User: The target is acylphosphatase from the DPANN group.

Target sequence: MKKAMKIFIFGTVQGVFFRKYIKDSADKVGVKGFVRNKEDGSIEIVVEGNSKEVNDMVELCKQGPPHSQIRRVDFLDEKFQGLSGFKILRF

Starting minibinder: SVENMTEADLDRGLDEWMKVIEANGVTFYEVMEYLGENGYHSDHAKMRHMPEAIKAVKAAKAAQ

Backbone model:
């Protein structure tokens, strides 16, 4: 069953090393989507895949890279869009 | 100097360091763990201490 989610991570999280962790995790799990910084200091992540892949990715996002300082993680269901690949966006 | 790197500079620098990490037989996650244990939390601190981290992780693995 296809699933899509939007994830917001708050904390000391806006960095190239953090986004690399998210990208590597997404590629390993096999989800599609993107990660980007938000102006409020959070990271926005969109993930699409089957339910297991998306759930595994959600757990990796909640964990973060070693010694990460995550204060809050928010989740929203999202409409499946059929995105290709997993990308770091720099807009 | 590292302190003046823009986000684009940091992205490019990390891509280059990933090649060095791989060539030294260590992983990104092992390097991140070292950097965090030593209090290097910002992108700029991590980038500045990347050579130290790779060397230390490589030495620790060789001793196993």
């Amino acid at each position: 069953m296809k699933k899509a989610m939007k994830i917001f991570i708050f904390g000391t999280v806006q960095g190239v090393f953090f986004r690399k962790y998210i990208k590597d995790s997404a590629d390993k799990v096999g989800v599609k989507g993107f990660v980007r910084n938000k102006e409020d200091g959070s990271i926005e992540i969109v993930v699409e895949g089957n339910s297991k892949e998306v759930n595994d990715m959600v757990e990796l996002c909640k964990q973060g890279p070693p010694h990460s300082q995550i204060r809050r993680v928010d989740f929203l269901d999202e409409k499946f869009q059929g995105l290709s690949g997993f990308k770091i966006l720099r807009f | 100097s590292v302190e003046n790197m823009t986000e684009a500079d940091l992205d490019r620098g990390l891509d280059e360091w990933m090649k060095v990490i791989e060539a030294n037989g260590v992983t990104f996650y092992e390097v991140m763990e070292y950097l965090g244990e030593n209090g290097y939390h910002s992108d700029h601190a991590k980038m500045r201490h990347m050579p130290e981290a790779i060397k230390a992780v490589k030495a620790a693995k060789a001793a196993q």

Expert: All structures and binding outcomes here are predictions, with no experimental measurements behind them.

User: What does L10P+L14F do to the starting binder?

Expert: It is predicted to diminish binding sharply. In the parent sequence, both leucines rest against target V16, and L14 also meets target F17 and K20. The candidate cannot be placed reliably. Proline may disrupt the first helix and phenylalanine may crowd the interface, but the pair does not separate these effects.

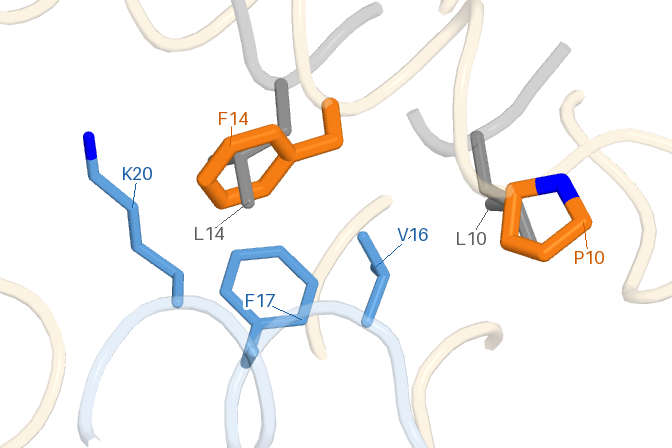
L10P+L14F near target V16, F17 and K20, with old side chains gray, new ones orange and target residues blue. These views use one predicted model apiece and draw its polar contacts as dashes; the text goes by what most predictions agree on, which may be fewer bonds.

User: How about E7S+K46Y?

Expert: Predicted binding is about the same, so the parent sequence stays. Serine gives up E7's salt bridge to target R19 and only grazes target V16, while tyrosine lies against target F17 as lysine does. Binder H41 gains a hydrogen bond to the backbone of target H67 and contact with target Q69, but binder D11 and M32 lose target V16 and P65, respectively. The gains and losses may cancel.

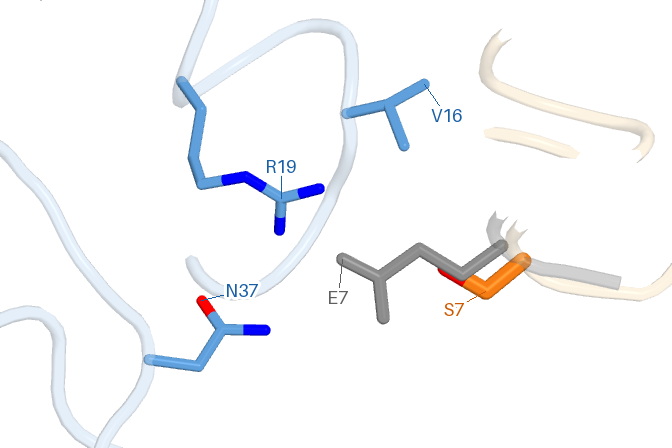
E7S with target V16, R19 and N37.

User: And E37D, in the second helix?

Expert: This substitution is predicted to boost binding, and it joins the parent sequence. Glutamate only brushes target H67, whereas aspartate hydrogen-bonds with it, including through the backbone. The shorter side chain probably fits this loop better while keeping the charge. Elsewhere, binder D15 gains a salt bridge to target K20, and binder E7 and M18 settle against target V16 and D24, respectively.

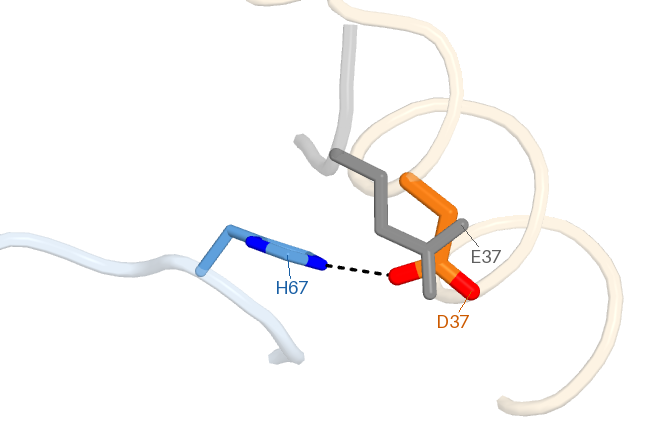
E37D beside target H67.

User: What happens with D43M?

Expert: Predicted binding diminishes greatly, and no dependable bound arrangement emerges. Binder D43, in the third helix, sits against target G15, V16 and F17 and hydrogen-bonds to the backbone of V16 and F17. A carboxylate suits the exposed backbone NH groups at the start of a helix, and methionine probably cannot replace that interaction.

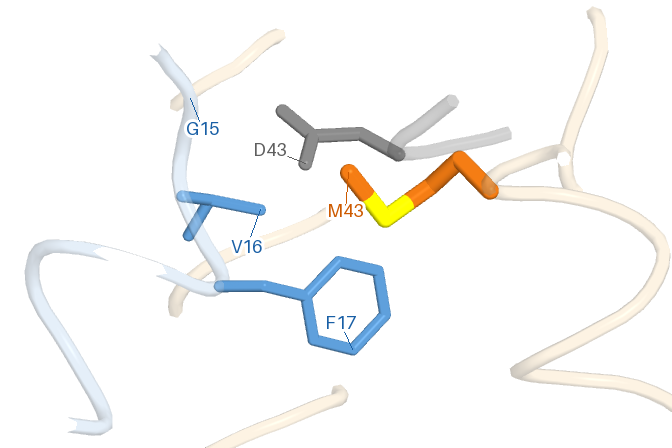
D43M with target G15, V16 and F17.

User: How does D15W+E33Y fare?

Expert: The pair is predicted to diminish binding severely. In the parent sequence, D15 pairs with target K20 and E33 leans on target P66, while the candidate's placement is uncertain. Losing the salt bridge or accommodating bulky rings could be responsible, and neither substitution can be singled out.

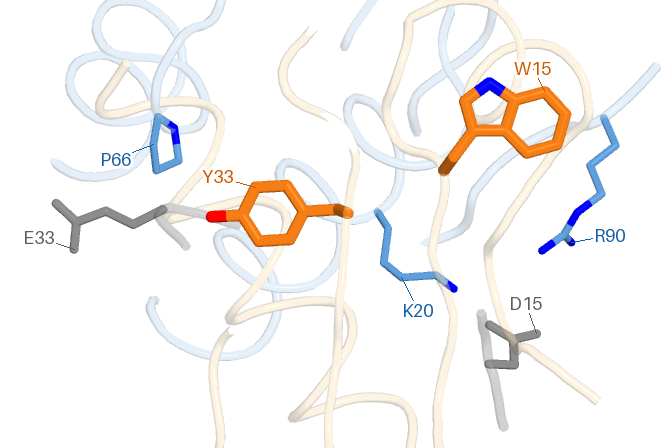
D15W+E33Y laid onto the parent sequence's pose, with target K20, P66 and R90.

User: What about K46F?

Expert: It is predicted to diminish binding, so lysine stays. Either side chain touches target F17, but the candidate loses contacts elsewhere: binder D15 with target K20, binder M18 with target D24, and binder Y29 with target Y21. The ring may shift how the binder sits. Aromatic character alone is a doubtful explanation, since tyrosine is tolerated here alongside E7S.

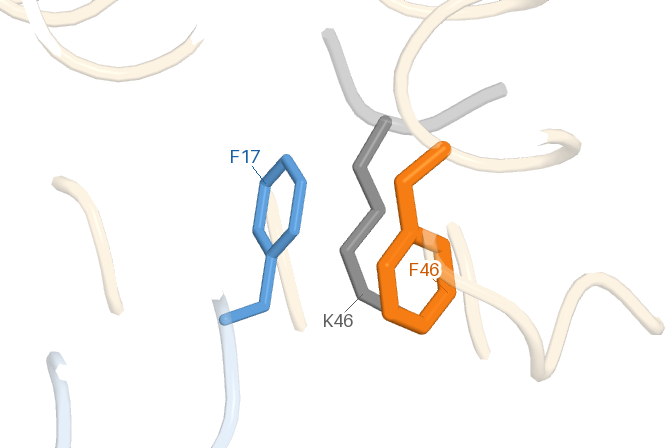
K46F next to target F17.

User: What does D43Y do?

Expert: This candidate's predicted binding is greatly diminished, with no credible docked position. Tyrosine can form hydrogen bonds, but its large ring probably cannot fit where aspartate meets the backbone of target V16 and F17. Together with D43M, this suggests a need for a compact hydrogen-bond acceptor.

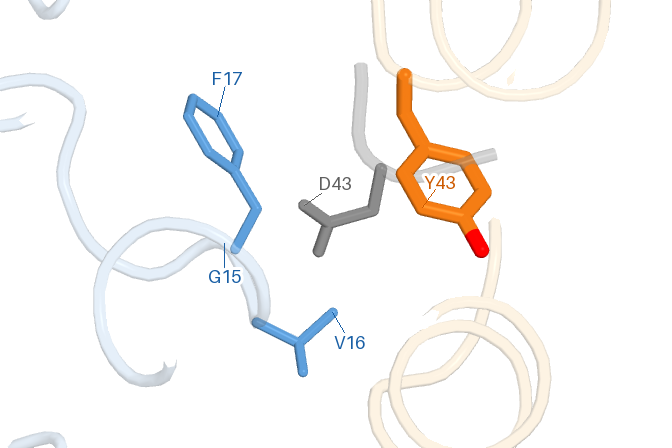
D43Y with target G15, V16 and F17.

User: And K46Y+M50F?

Expert: Together they are predicted to diminish binding sharply. Binder K46 and M50 both touch target F17 in the parent sequence, but the candidate has no well-defined fit. The earlier tolerance of K46Y casts suspicion on M50F, or on crowding between the new rings a helical turn apart, though neither cause is isolated.

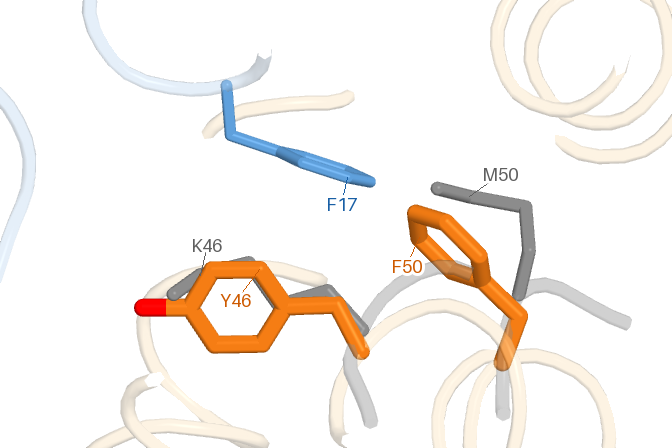
K46Y+M50F around target F17.

User: What is the outcome for E7I+L14R?

Expert: Binding is predicted to diminish greatly, and the candidate's contacts cannot be assigned with confidence. Isoleucine cannot keep binder E7's salt bridge to target R19. Arginine puts a positive charge where binder L14 meets the target's nonpolar V16 and F17 and positive K20. Either change could contribute.

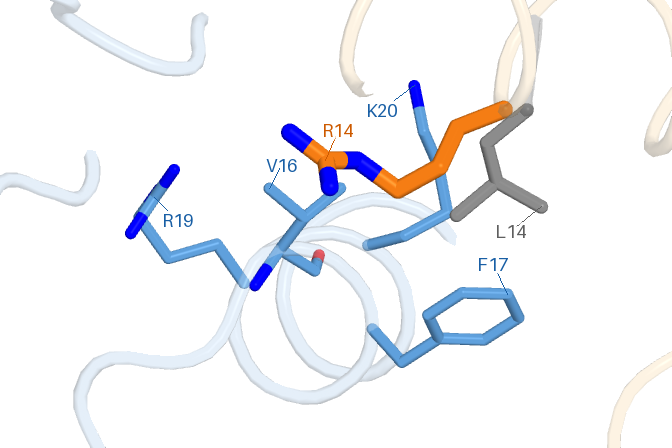
L14R laid onto the parent sequence's pose, with target V16, F17, R19 and K20.

User: How about M50I?

Expert: It leaves predicted binding essentially unchanged and is not carried forward. Isoleucine contacts target F17 just as methionine does, suggesting that another medium-sized hydrophobic side chain can serve at this spot in the third helix.

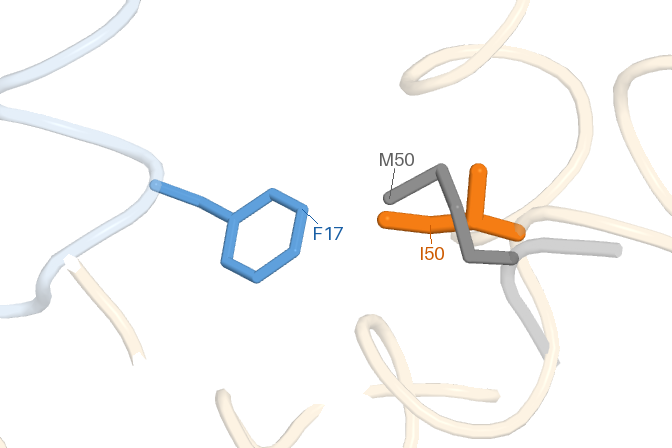
M50I beside target F17.

User: What does W17Y do in the binder's first helix?

Expert: It is predicted to boost binding, and the parent sequence now carries W17Y+E37D. Neither tryptophan nor the smaller tyrosine makes a lasting contact with the target, so the contacts do not explain this gain.

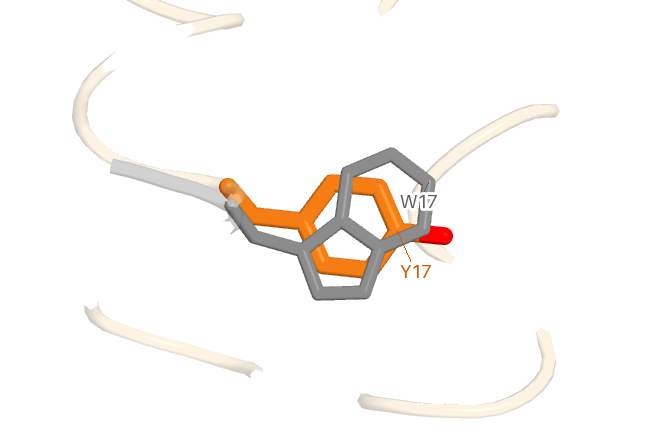
W17Y in the binder, with no target residue close enough to be drawn.

User: What about L14F by itself?

Expert: It is predicted to diminish binding strongly. Phenylalanine still reaches target V16, F17 and K20, but binder L10 loses target V16 and binder M18 loses target K20. The larger ring may push its helical neighbors off the surface. This substitution is therefore costly even without the proline at position 10.

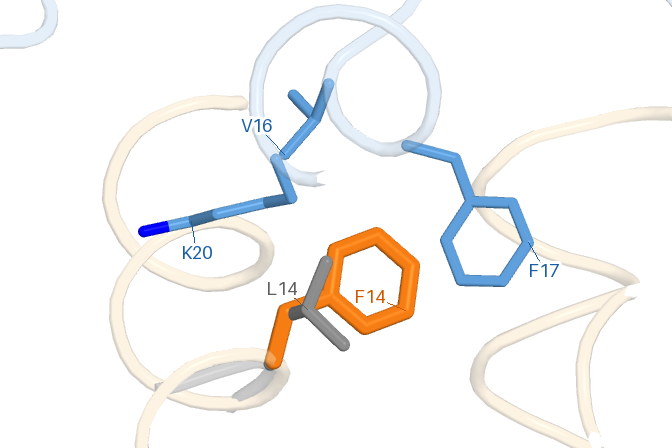
L14F with target V16, F17 and K20.

User: How does M18K+Y29F compare?

Expert: Predicted binding is greatly diminished. Binder M18 rests against target K20 and D24, and lysine trades that for a salt bridge to D24. Binder Y29 touches target Y21 and P66 and hydrogen-bonds to target Q63, whereas phenylalanine, lacking the hydroxyl, keeps only Y21. The new charge pair apparently cannot offset the losses, though each substitution's share is unknown.

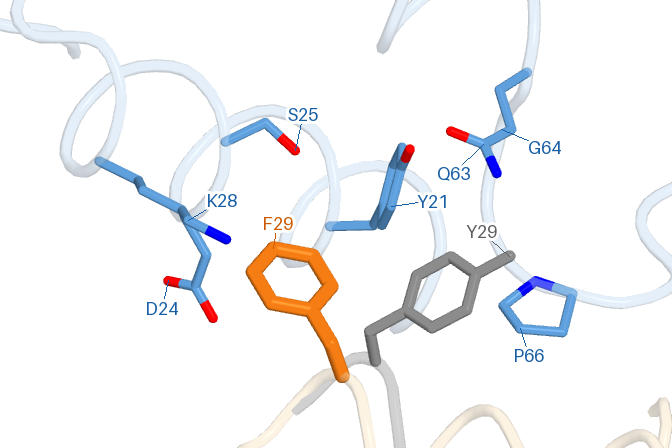
Y29F with target Y21, D24, S25, K28, Q63, G64 and P66.

User: And K46R+K55A?

Expert: Predicted binding holds roughly level, and neither substitution is kept. Arginine preserves lysine's positive charge and its contact with target F17. Binder position 55, farther along the third helix, makes no consistent target contact as either lysine or alanine.

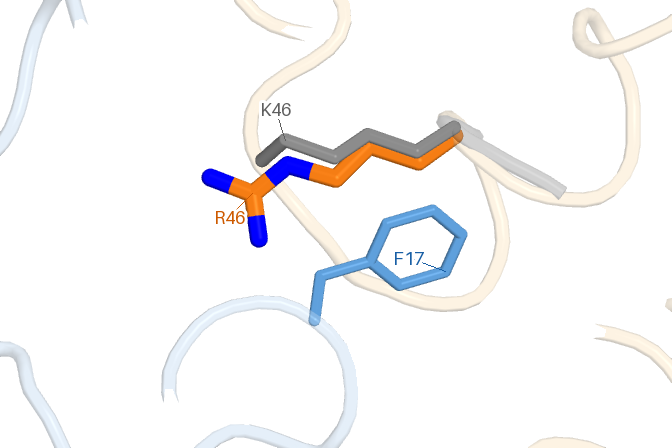
K46R next to target F17.

User: What happens with M32L+E33K?

Expert: The pair is predicted to boost binding, and both enter the parent sequence. In the second helix, leucine keeps methionine's contacts with target F17 and P66 and exchanges target P65 for Y21, while binder Y29 loses Y21. Position 33 touches target P66 with either charge. Branched leucine may fit better among the target's rings, but the gain cannot be assigned to one substitution.

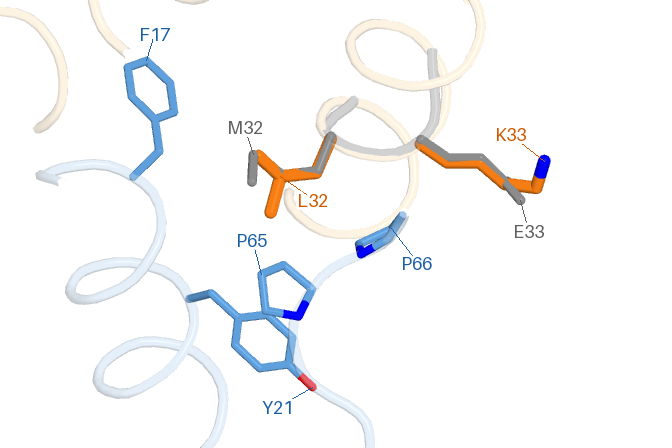
M32L+E33K with target F17, Y21, P65 and P66.

User: How about L14T?

Expert: This one is predicted to diminish binding, so leucine remains. Threonine keeps target F17 and K20 but no longer reaches V16. Binder D43 also loses its hydrogen bond to the backbone of target F17, although binder D11 gains a salt bridge to target K20. A smaller, more polar side chain probably fills this hydrophobic site less well.

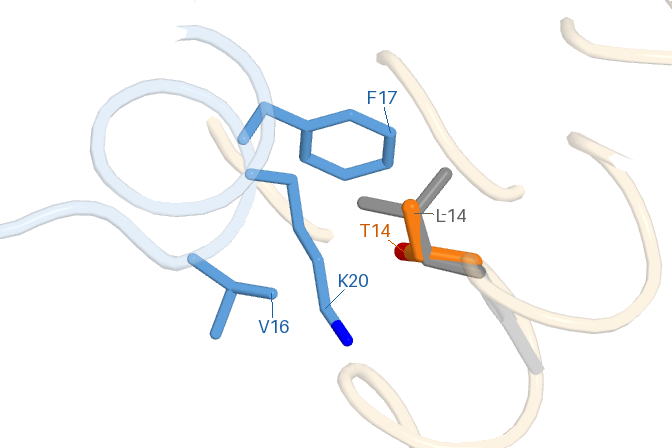
L14T with target V16, F17 and K20.

User: What does K46R do alone?

Expert: It makes no appreciable difference to predicted binding, and the parent sequence is retained. Both side chains lie against target F17, probably through the nonpolar stretch leading to their charged tips. That agrees with K46R+K55A.

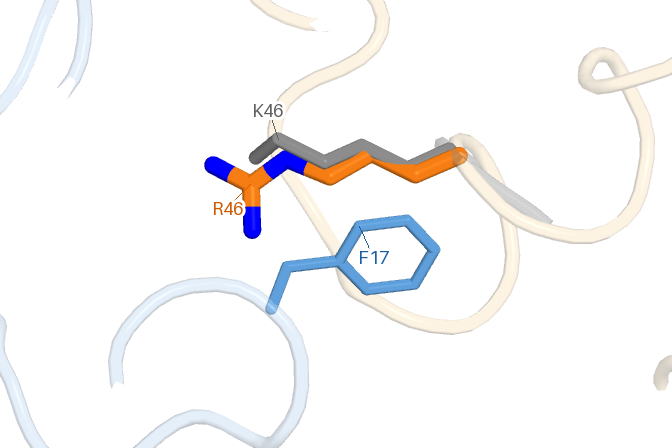
K46R beside target F17.

User: Which candidate ranks highest overall?

Expert: The one carrying W17Y+M32L+E33K+E37D, which together are predicted to boost binding greatly over the starting minibinder.

Its sequence: SVENMTEADLDRGLDEYMKVIEANGVTFYEVLKYLGDNGYHSDHAKMRHMPEAIKAVKAAKAAQ

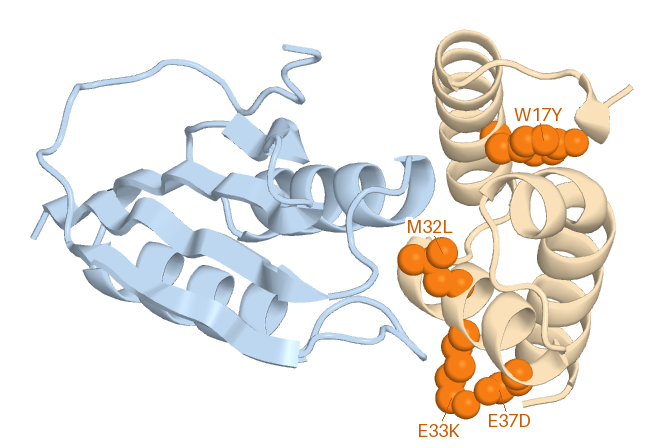
The whole final complex, with the target pale blue, the binder pale orange and side chains that differ from the start as orange spheres.

User: What does this target want from a binder?

Expert: The predictions favor a close, largely nonpolar fit around target F17, supplied by binder L14, F28, L32, M47, M50 and the stem of K46. Leucine suits position 14 better than phenylalanine or threonine, position 50 accepts methionine or isoleucine, and position 46 accepts lysine or arginine. Around this center, binder L10 covers target V16, binder M18 meets target K20 and D24, and binder Y29 and K33 touch target P66. Binder L32 and K33 are supported only as a pair, and binder Y17 is favored without steady target contact.

They also favor short acidic side chains at two sites: binder D43 against the backbone of target V16 and F17, and binder D37 against target H67. Along the first helix, binder E7, D11 and D15 complement the positive charges of target R19, R90 and K20, respectively.

The changes most clearly disfavored are methionine or tyrosine at binder position 43 and phenylalanine at 14, followed by L14T and K46F. Proline at 10, arginine at 14, lysine at 18 and aromatic rings at 15, 33 or 50 also warrant caution, although their predicted losses come only from paired substitutions.